# A nanobody against a 2Fe-2S ferredoxin

The surface covered in this tutorial lies on a 2Fe-2S ferredoxin from Comamonadaceae. It takes in a stretch of strand, the end of a helix and neighbouring loops, and mixes acidic side chains with aromatic ones.

Target sequence: MSTHVSTQAEAIQCEADGFEFEAVPGRTLMQALKDTGFDIEASCEGCLVCATCHVVLAPEWYERLGPPAADEQALLDCLAVTSPTSRLSCQIVLASEMHGLSVEIPR

Starting nanobody: QVQLVESGGGLVQAGGSLRLSCAASGISSRLAAMAWYRQDPGKQRALVARIISSGRTDYDDSVKGRFTISRDNAKNTVHLQMNSLKPEDTAVYYCNAEDPKYRENYWGQGTQVTVSS

Modelled complex:
């Protein structure tokens, strides 16, 4: 166990649509967005049977986090409009190295 | 309709204290952040202090250790405790609230703080 406080659920700073918020590592980005009050549907609560938690990552963050897994990509492919950096926020588990994560919530 | 109403401004001598308050009404959604900005004549509004819903705060360097921002999420209120006031703190102070649901920033009409030497 590390002896410094970073092993506790230290919050990281994120932004969506230009609005800064704080999120706890270990939770999904979807949960953090809903808790903050963003208008994100997340109809299936992250069960990968819908794509309503769709977000667009800033390009540098897409490079760092990587492309979606096959089942996530399959759901993204069902959306009428996506971006090269589209992900489902329910599939992004926040970690301390994601401080500064920047996304947009498509309408 | 959304309204932000500031109170607590006024005239105070250097070294004194003021407590600014701002109440947000007409909001049906959670606010991501609430903040206080100041505006000097002929300048853009500048951030003084900001607090997000989790309680994390951000302060301009010039007020660290002297000003304290706090919020009550249930009441959508924010306060700025201004201690050890200096003449350079004289400005119009504006309340700001960030509404991520509607992608809006809401502003109050401002309250004058005047610190005499």
């Amino acid at each position: 166990m590390s002896t410094h406080v970073s092993t506790q659920a230290e919050a990281i700073q994120c932004e969506a649509d230009g609005f800064e918020f704080e999120a706890v590592p270990g939770r999904t980005l979807m949960q953090a967005l809903k808790d903050t009050g963003f208008d994100i549907e997340a109809s299936c609560e992250g069960c990968l049977v819908c794509a309503t938690c769709h977000v667009v990552l800033a390009p540098e963050w897409y490079e760092r986090l990587g492309p979606p897994a096959a089942d996530e990509q399959a759901l993204l492919d069902c959306l009428a409009v996506t971006s090269p950096t589209s992900r489902l926020s329910c599939q992004i588990v926040l970690a301390s190295e994601m401080h500064g994560l920047s996304v947009e919530i498509p309408r | 309709q959304v309204q932000l109403v500031e109170s607590g401004g006024g005239l105070v001598q250097a070294g004194g204290s003021l407590r600014l308050s701002c109440a947000a009404s007409g909001i049906s959604s959670r606010l991501a952040a609430m903040a206080w900005y100041r505006q000097d004549p002929g300048k853009q509004r500048a951030l003084v202090a900001r607090i997000i819903s989790s309680g994390r705060t951000d302060y301009d360097d010039s007020v660290k250790g002297r000003f304290t921002i706090s919020r009550d999420n249930a009441k959508n209120t924010v306060h700025l405790q201004m201690n050890s006031l200096k003449p350079e703190d004289t400005a119009v102070y504006y309340c700001n609230a960030e509404d991520p649901k509607y992608r809006e920033n809401y502003w109050g009409q401002g309250t004058q703080v005047t610190v005499s030497s």

All structures and outcomes here are computed, with each change's effect inferred from a predicted complex and never measured. Each round makes one or two swaps in the template, the best nanobody so far. Numbering runs sequentially along each chain, not by an antibody scheme, and CDR1 to CDR3 are the nanobody's binding loops.

## Around CDR2

Problem 1. Are Arg50 to Leu and Arg56 to Glu, both in CDR2, likely to harm binding?

Solution. Yes, the prediction is worse. Neither the starting nanobody nor this variant docks convincingly, so contacts cannot say why. Losing two positive charges and adding a negative one may suit an acidic target poorly.

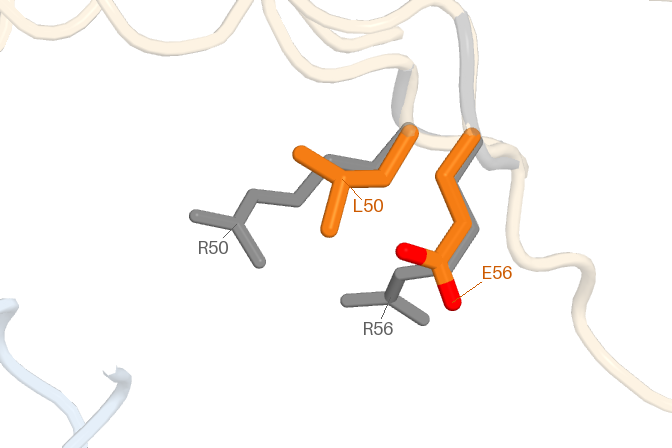
Arg50 to Leu and Arg56 to Glu, with the old binder laid onto the new pose and no target residue close enough to draw; close-ups show old side chains gray, new ones orange and target residues blue. Throughout, dashed lines are the polar contacts of just the one model drawn; only those that persist from model to model count as bonds in the text.

Problem 2. Should Ser54 to Val in CDR2 and Lys101 to Asp in CDR3 go forward into affinity maturation?

Solution. No, they seem to undermine predicted binding. The pair removes a hydroxyl and reverses a charge, but the placement stays uncertain and neither swap can be singled out.

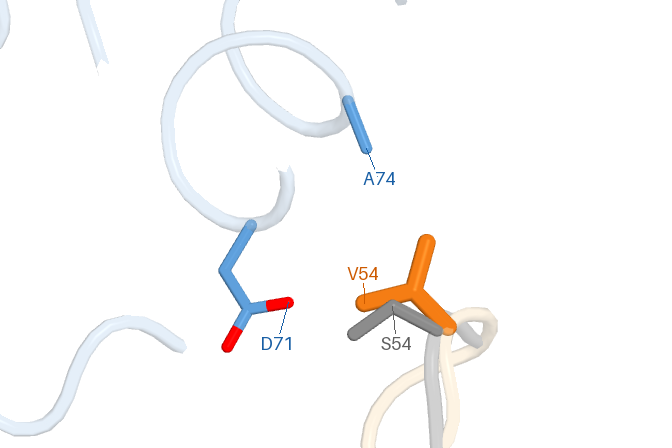
Ser54 to Val, with the old binder laid onto the new pose, beside target Asp71 and Ala74.

Problem 3. Does a variant with Arg50 to Tyr and Ser54 to Thr bind more tightly than the template?

Solution. No, it is predicted to bind less tightly. There is still no reliable docking to interpret, though this pair too gives up the positive charge at position 50.

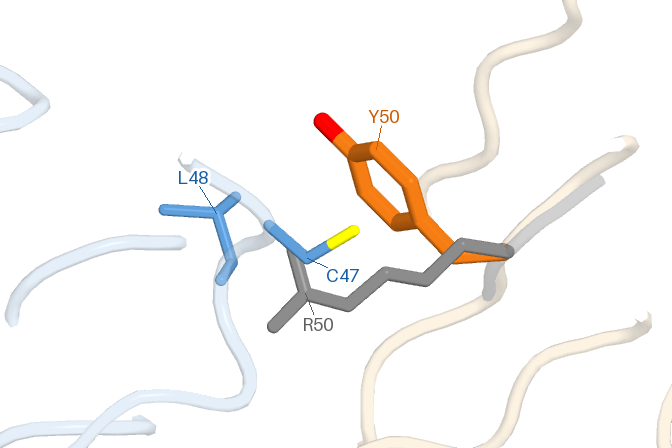
Arg50 to Tyr, with the old binder laid onto the new pose, beside target Cys47 and Leu48.

Problem 4. Does Arg56 to Lys improve complementarity with the target?

Solution. No, modelled binding is about unchanged. Both side chains are long and positive, which may make them interchangeable here. The position on the target remains unresolved, and the template keeps Arg56.

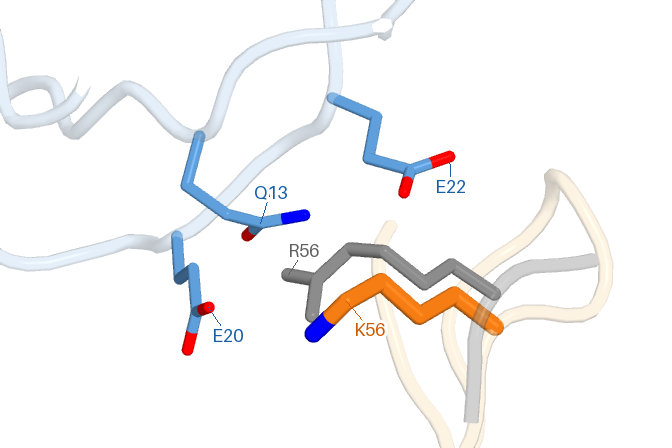
Arg56 to Lys, with target Gln13, Glu20 and Glu22.

## Along CDR3

Problem 5. Are Glu104 to Lys and Asn105 to Leu likely to be harmful?

Solution. Yes, predicted binding falls. One swap reverses a charge and the other replaces a polar amide with a hydrocarbon. Without a trustworthy complex, their effects cannot be separated.

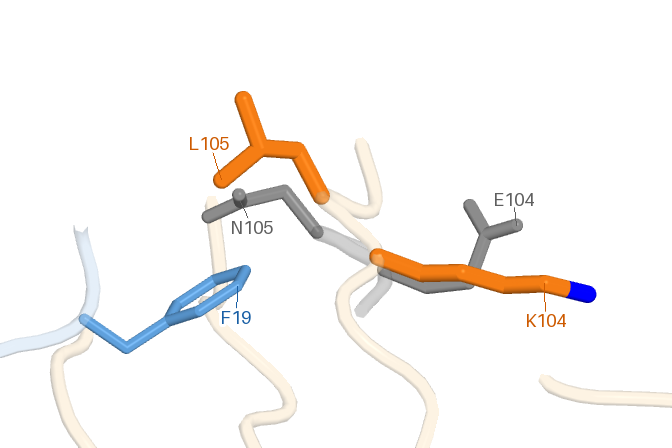
Glu104 to Lys and Asn105 to Leu, with target Phe19.

Problem 6. Does Pro100 to Ser belong in a matured nanobody?

Solution. No, it appears to weaken modelled binding. Proline restricts the backbone, so serine may loosen CDR3, although the docking is too uncertain to confirm this.

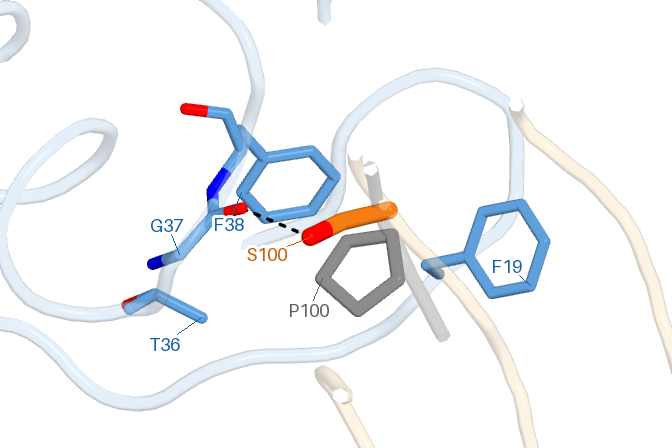
Pro100 to Ser, with target Phe19, Thr36, Gly37 and Phe38.

Problem 7. Does the Asn105 to Asp variant hold the target more tightly?

Solution. No, a looser hold is expected. No dependable contacts emerge, but the swap keeps nearly the same shape while adding negative charge, which an acidic surface may repel.

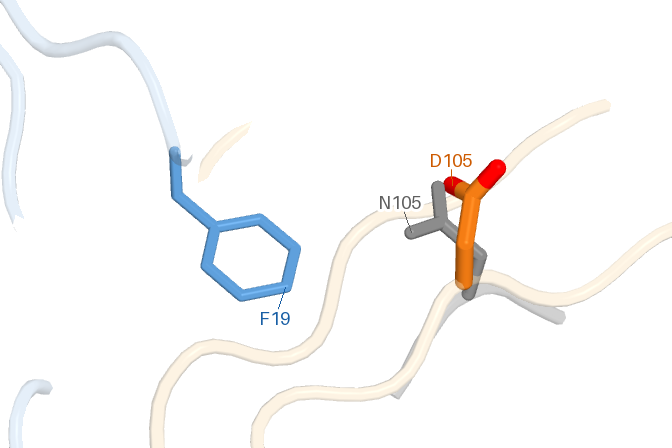
Asn105 to Asp, with target Phe19.

Problem 8. Does Glu104 to Arg improve the fit?

Solution. Yes, predicted binding improves, and the variant becomes the template. The nanobody now settles into a credible pose. Arg104 only grazes target Phe19, so direct contact explains little; a better overall charge match or a changed loop shape may be responsible.

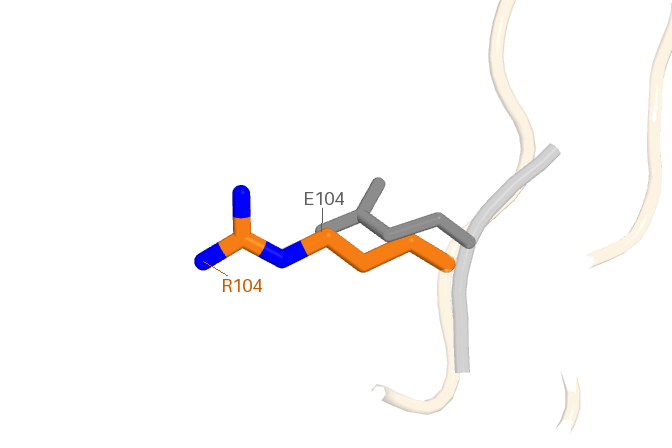
Glu104 to Arg, with no target residue close enough to draw.

## The target's strand and helix end

Problem 9. Are Arg30 to Lys in CDR1 and Arg50 to Lys in CDR2 likely to hurt binding?

Solution. No, the pair is predicted to help, and both enter the template. Lys30 keeps the arginine's hydrogen bond to the backbone of target Asp35, though it loses the packing against target Thr36. Lys50 preserves a salt bridge with target Glu20.

Elsewhere, binder Arg56 gains contact with target Gln13, while binder Lys101 leaves target Asp39. The slimmer lysines may supply the same charges with an easier fit, but neither is tested alone.

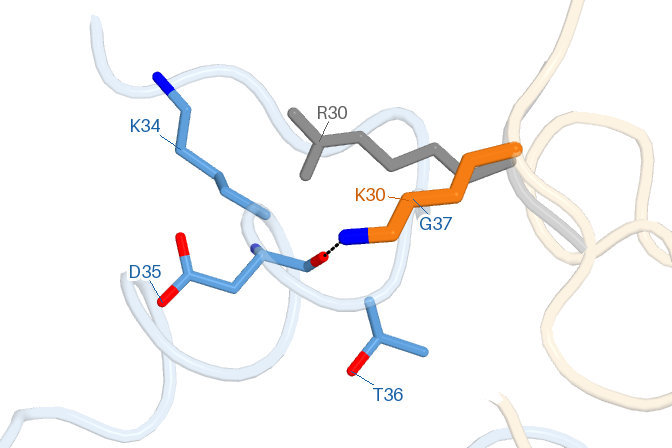
Arg30 to Lys, with target Lys34, Asp35, Thr36 and Gly37.

Problem 10. Should Ser54 to Tyr and Arg104 to Lys be taken forward?

Solution. No, they seem to undermine predicted binding severely. In the template, Ser54 sits against target Glu22 and hydrogen-bonds to it, while Arg104 brushes target Phe19. The variant has no convincing placement. Tyrosine may be too bulky for serine's spot, but losing the arginine could also matter.

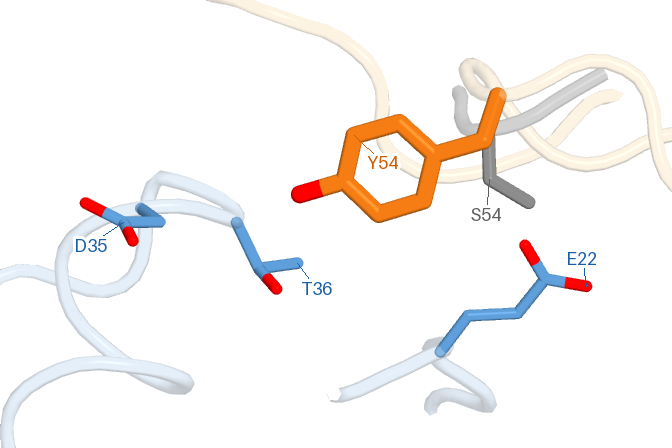
Ser54 to Tyr, with target Glu22, Asp35 and Thr36.

Problem 11. Do Lys50 to Asn and Ile52 to Pro give tighter binding than the template?

Solution. No, computed binding is far weaker. Lys50 pairs with target Glu20 and Ile52 rests on target Phe21 and Glu22, whereas the variant no longer docks reliably. Asparagine cannot form a salt bridge, and proline may distort CDR2; either could contribute.

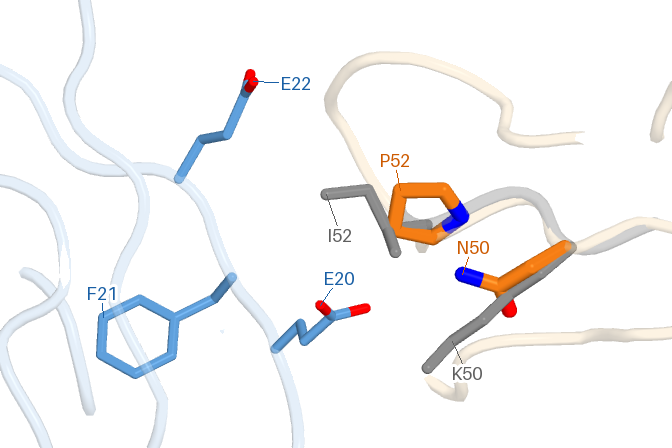
Lys50 to Asn and Ile52 to Pro, with the variant laid onto the earlier design's pose, beside target Glu20, Phe21 and Glu22.

Problem 12. Do Ile52 to Leu and Asn105 to Leu improve complementarity?

Solution. No, modelled binding worsens. Position 52 shifts from target Phe21 and Glu22 to Glu20 and Phe21. Leu105 lies against target Phe19, which the asparagine only skims, and binder Arg56 loses target Gln13. These contacts do not clearly explain the decline, and the extra hydrophobic packing brings no net gain.

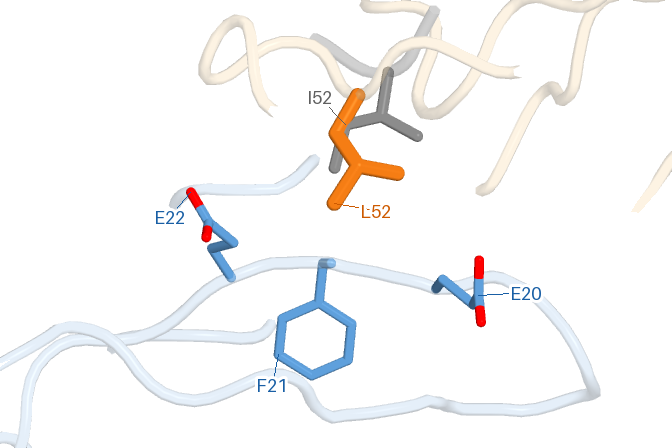
Ile52 to Leu, with target Glu20, Phe21 and Glu22.

Problem 13. Is Ala32 to Ser in CDR1, together with Ile52 to Leu, likely to be harmful?

Solution. No, it is likely beneficial in the model, and both swaps join the template. Ala32 lightly touches target Thr36, and Ser32 extends that faint contact to target Phe19 and Glu20. Leu52 again lies on target Glu20 and Phe21. Binder Lys101 regains target Asp39, while binder Arg56 loses target Gln13.

Leu52 appears in both this round and round 12, so the different outcomes point to its companion swaps. Its own contribution remains unknown.

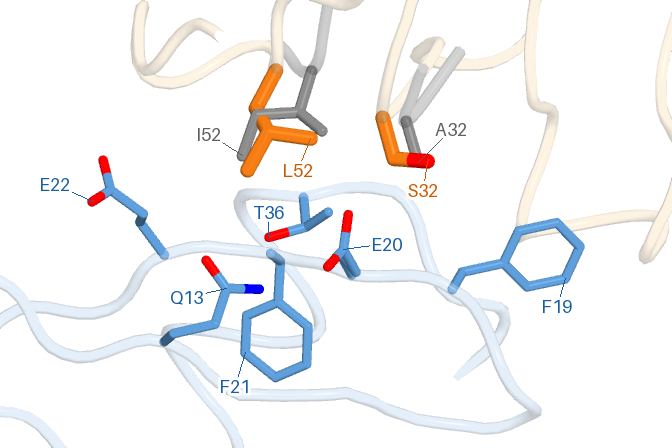
Ala32 to Ser and Ile52 to Leu, with target Gln13, Phe19, Glu20, Phe21, Glu22 and Thr36.

## Across the three binding loops

Problem 14. Should Lys30 to Asn go into affinity maturation?

Solution. No, it seems to reduce predicted binding. In this template, Lys30 hydrogen-bonds to the backbone of target Asp35 and lies along target Thr36 and Gly37. Asn30 just grazes Thr36, probably because it is too short to reach the helix end as lysine and arginine do.

CDR3's contacts shift too. Pro100 trades target Phe19 for Thr36, Lys101 loses target Asp39, and Arg103 gains packing on target Ile105.

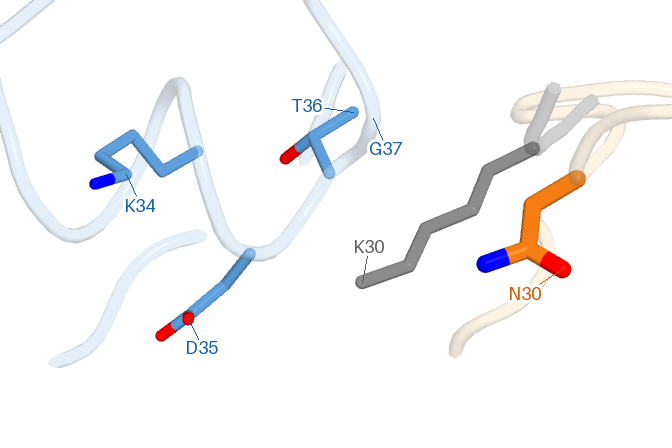
Lys30 to Asn, with target Lys34, Asp35, Thr36 and Gly37.

Problem 15. Does a variant with Asp99 to His and Lys101 to Glu bind more tightly?

Solution. No, it is expected to bind much less tightly. Position 99 only brushes target Phe19 either way. Lys101 makes a backbone-to-backbone hydrogen bond with target Gly37 and rests on target Asp39, but Glu101 scarcely touches either.

Binder Lys30 also loses its packing on target Thr36 and Gly37, and binder Pro100 leaves target Phe19; new contacts elsewhere do not compensate. Repulsion between Glu101 and target Asp39 is a plausible cause, though His99 may share the blame.

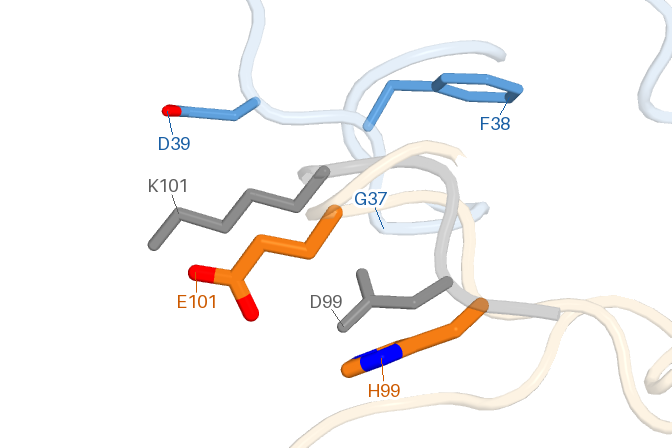
Asp99 to His and Lys101 to Glu, with target Gly37, Phe38 and Asp39.

Problem 16. Does Arg56 to His make the surfaces more complementary?

Solution. No, computed binding worsens. Both residues lie against target Glu22, but histidine is mostly neutral. Losing the charge could explain the decline, consistent with lysine being tolerated in round 4. Binder Pro100 and Arg103 gain packing on target Thr36 and Ile105 respectively, while binder Lys30 loses target Thr36 and binder Lys101 loses target Asp39.

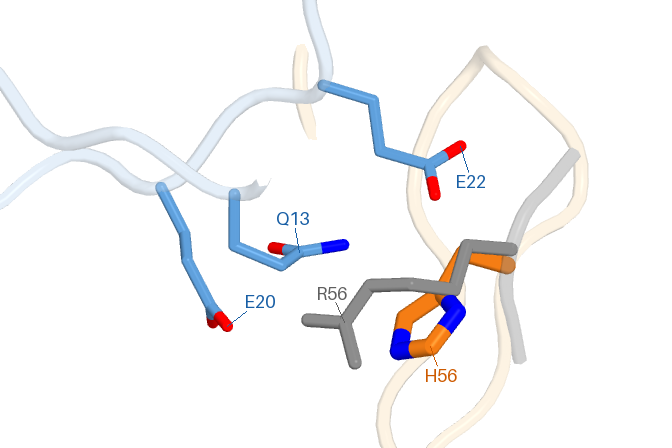
Arg56 to His, with target Gln13, Glu20 and Glu22.

## What this target wants from a binder

The best design is the template from round 13, carrying Arg30 to Lys, Ala32 to Ser, Arg50 to Lys, Ile52 to Leu and Glu104 to Arg. Its predicted binding is far better than the start's, and its interface is modelled with confidence.

Final nanobody: QVQLVESGGGLVQAGGSLRLSCAASGISSKLSAMAWYRQDPGKQRALVAKILSSGRTDYDDSVKGRFTISRDNAKNTVHLQMNSLKPEDTAVYYCNAEDPKYRRNYWGQGTQVTVSS

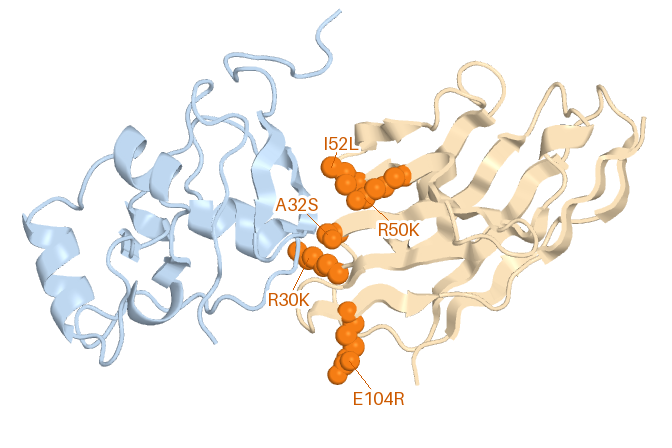
The whole final complex, with the target pale blue, the binder pale orange and side chains that differ from the start as orange spheres.

Along the target's strand, the predictions favor positive side chains at binder positions 50 and 56, facing target Glu20 and Glu22. Between them sit an aliphatic residue at 52, covering target Phe21, and a small serine at 54, hydrogen-bonding to target Glu22. At the helix end, they favor a long, positive residue at binder position 30 that reaches the backbone of target Asp35.

In CDR3, they favor keeping Pro100, which rests on target Phe19, Gly37 and Phe38, and Lys101, beside target Gly37 and Asp39. Arginine is preferred to glutamate at 104 despite its slight contact. Two untested binder residues also carry the interface. Glu98 lies on target Phe19, and Arg103 forms a salt bridge with target Asp17 and a hydrogen bond to the backbone of target Ile105, although it sits near the like charge of target Arg107.

The predictions disfavor added acidic residues and shorter, neutral replacements for the binder's lysines and arginines. Bulk at 54, proline at 52 and leucine at 105 also look risky, though each is seen only in paired swaps.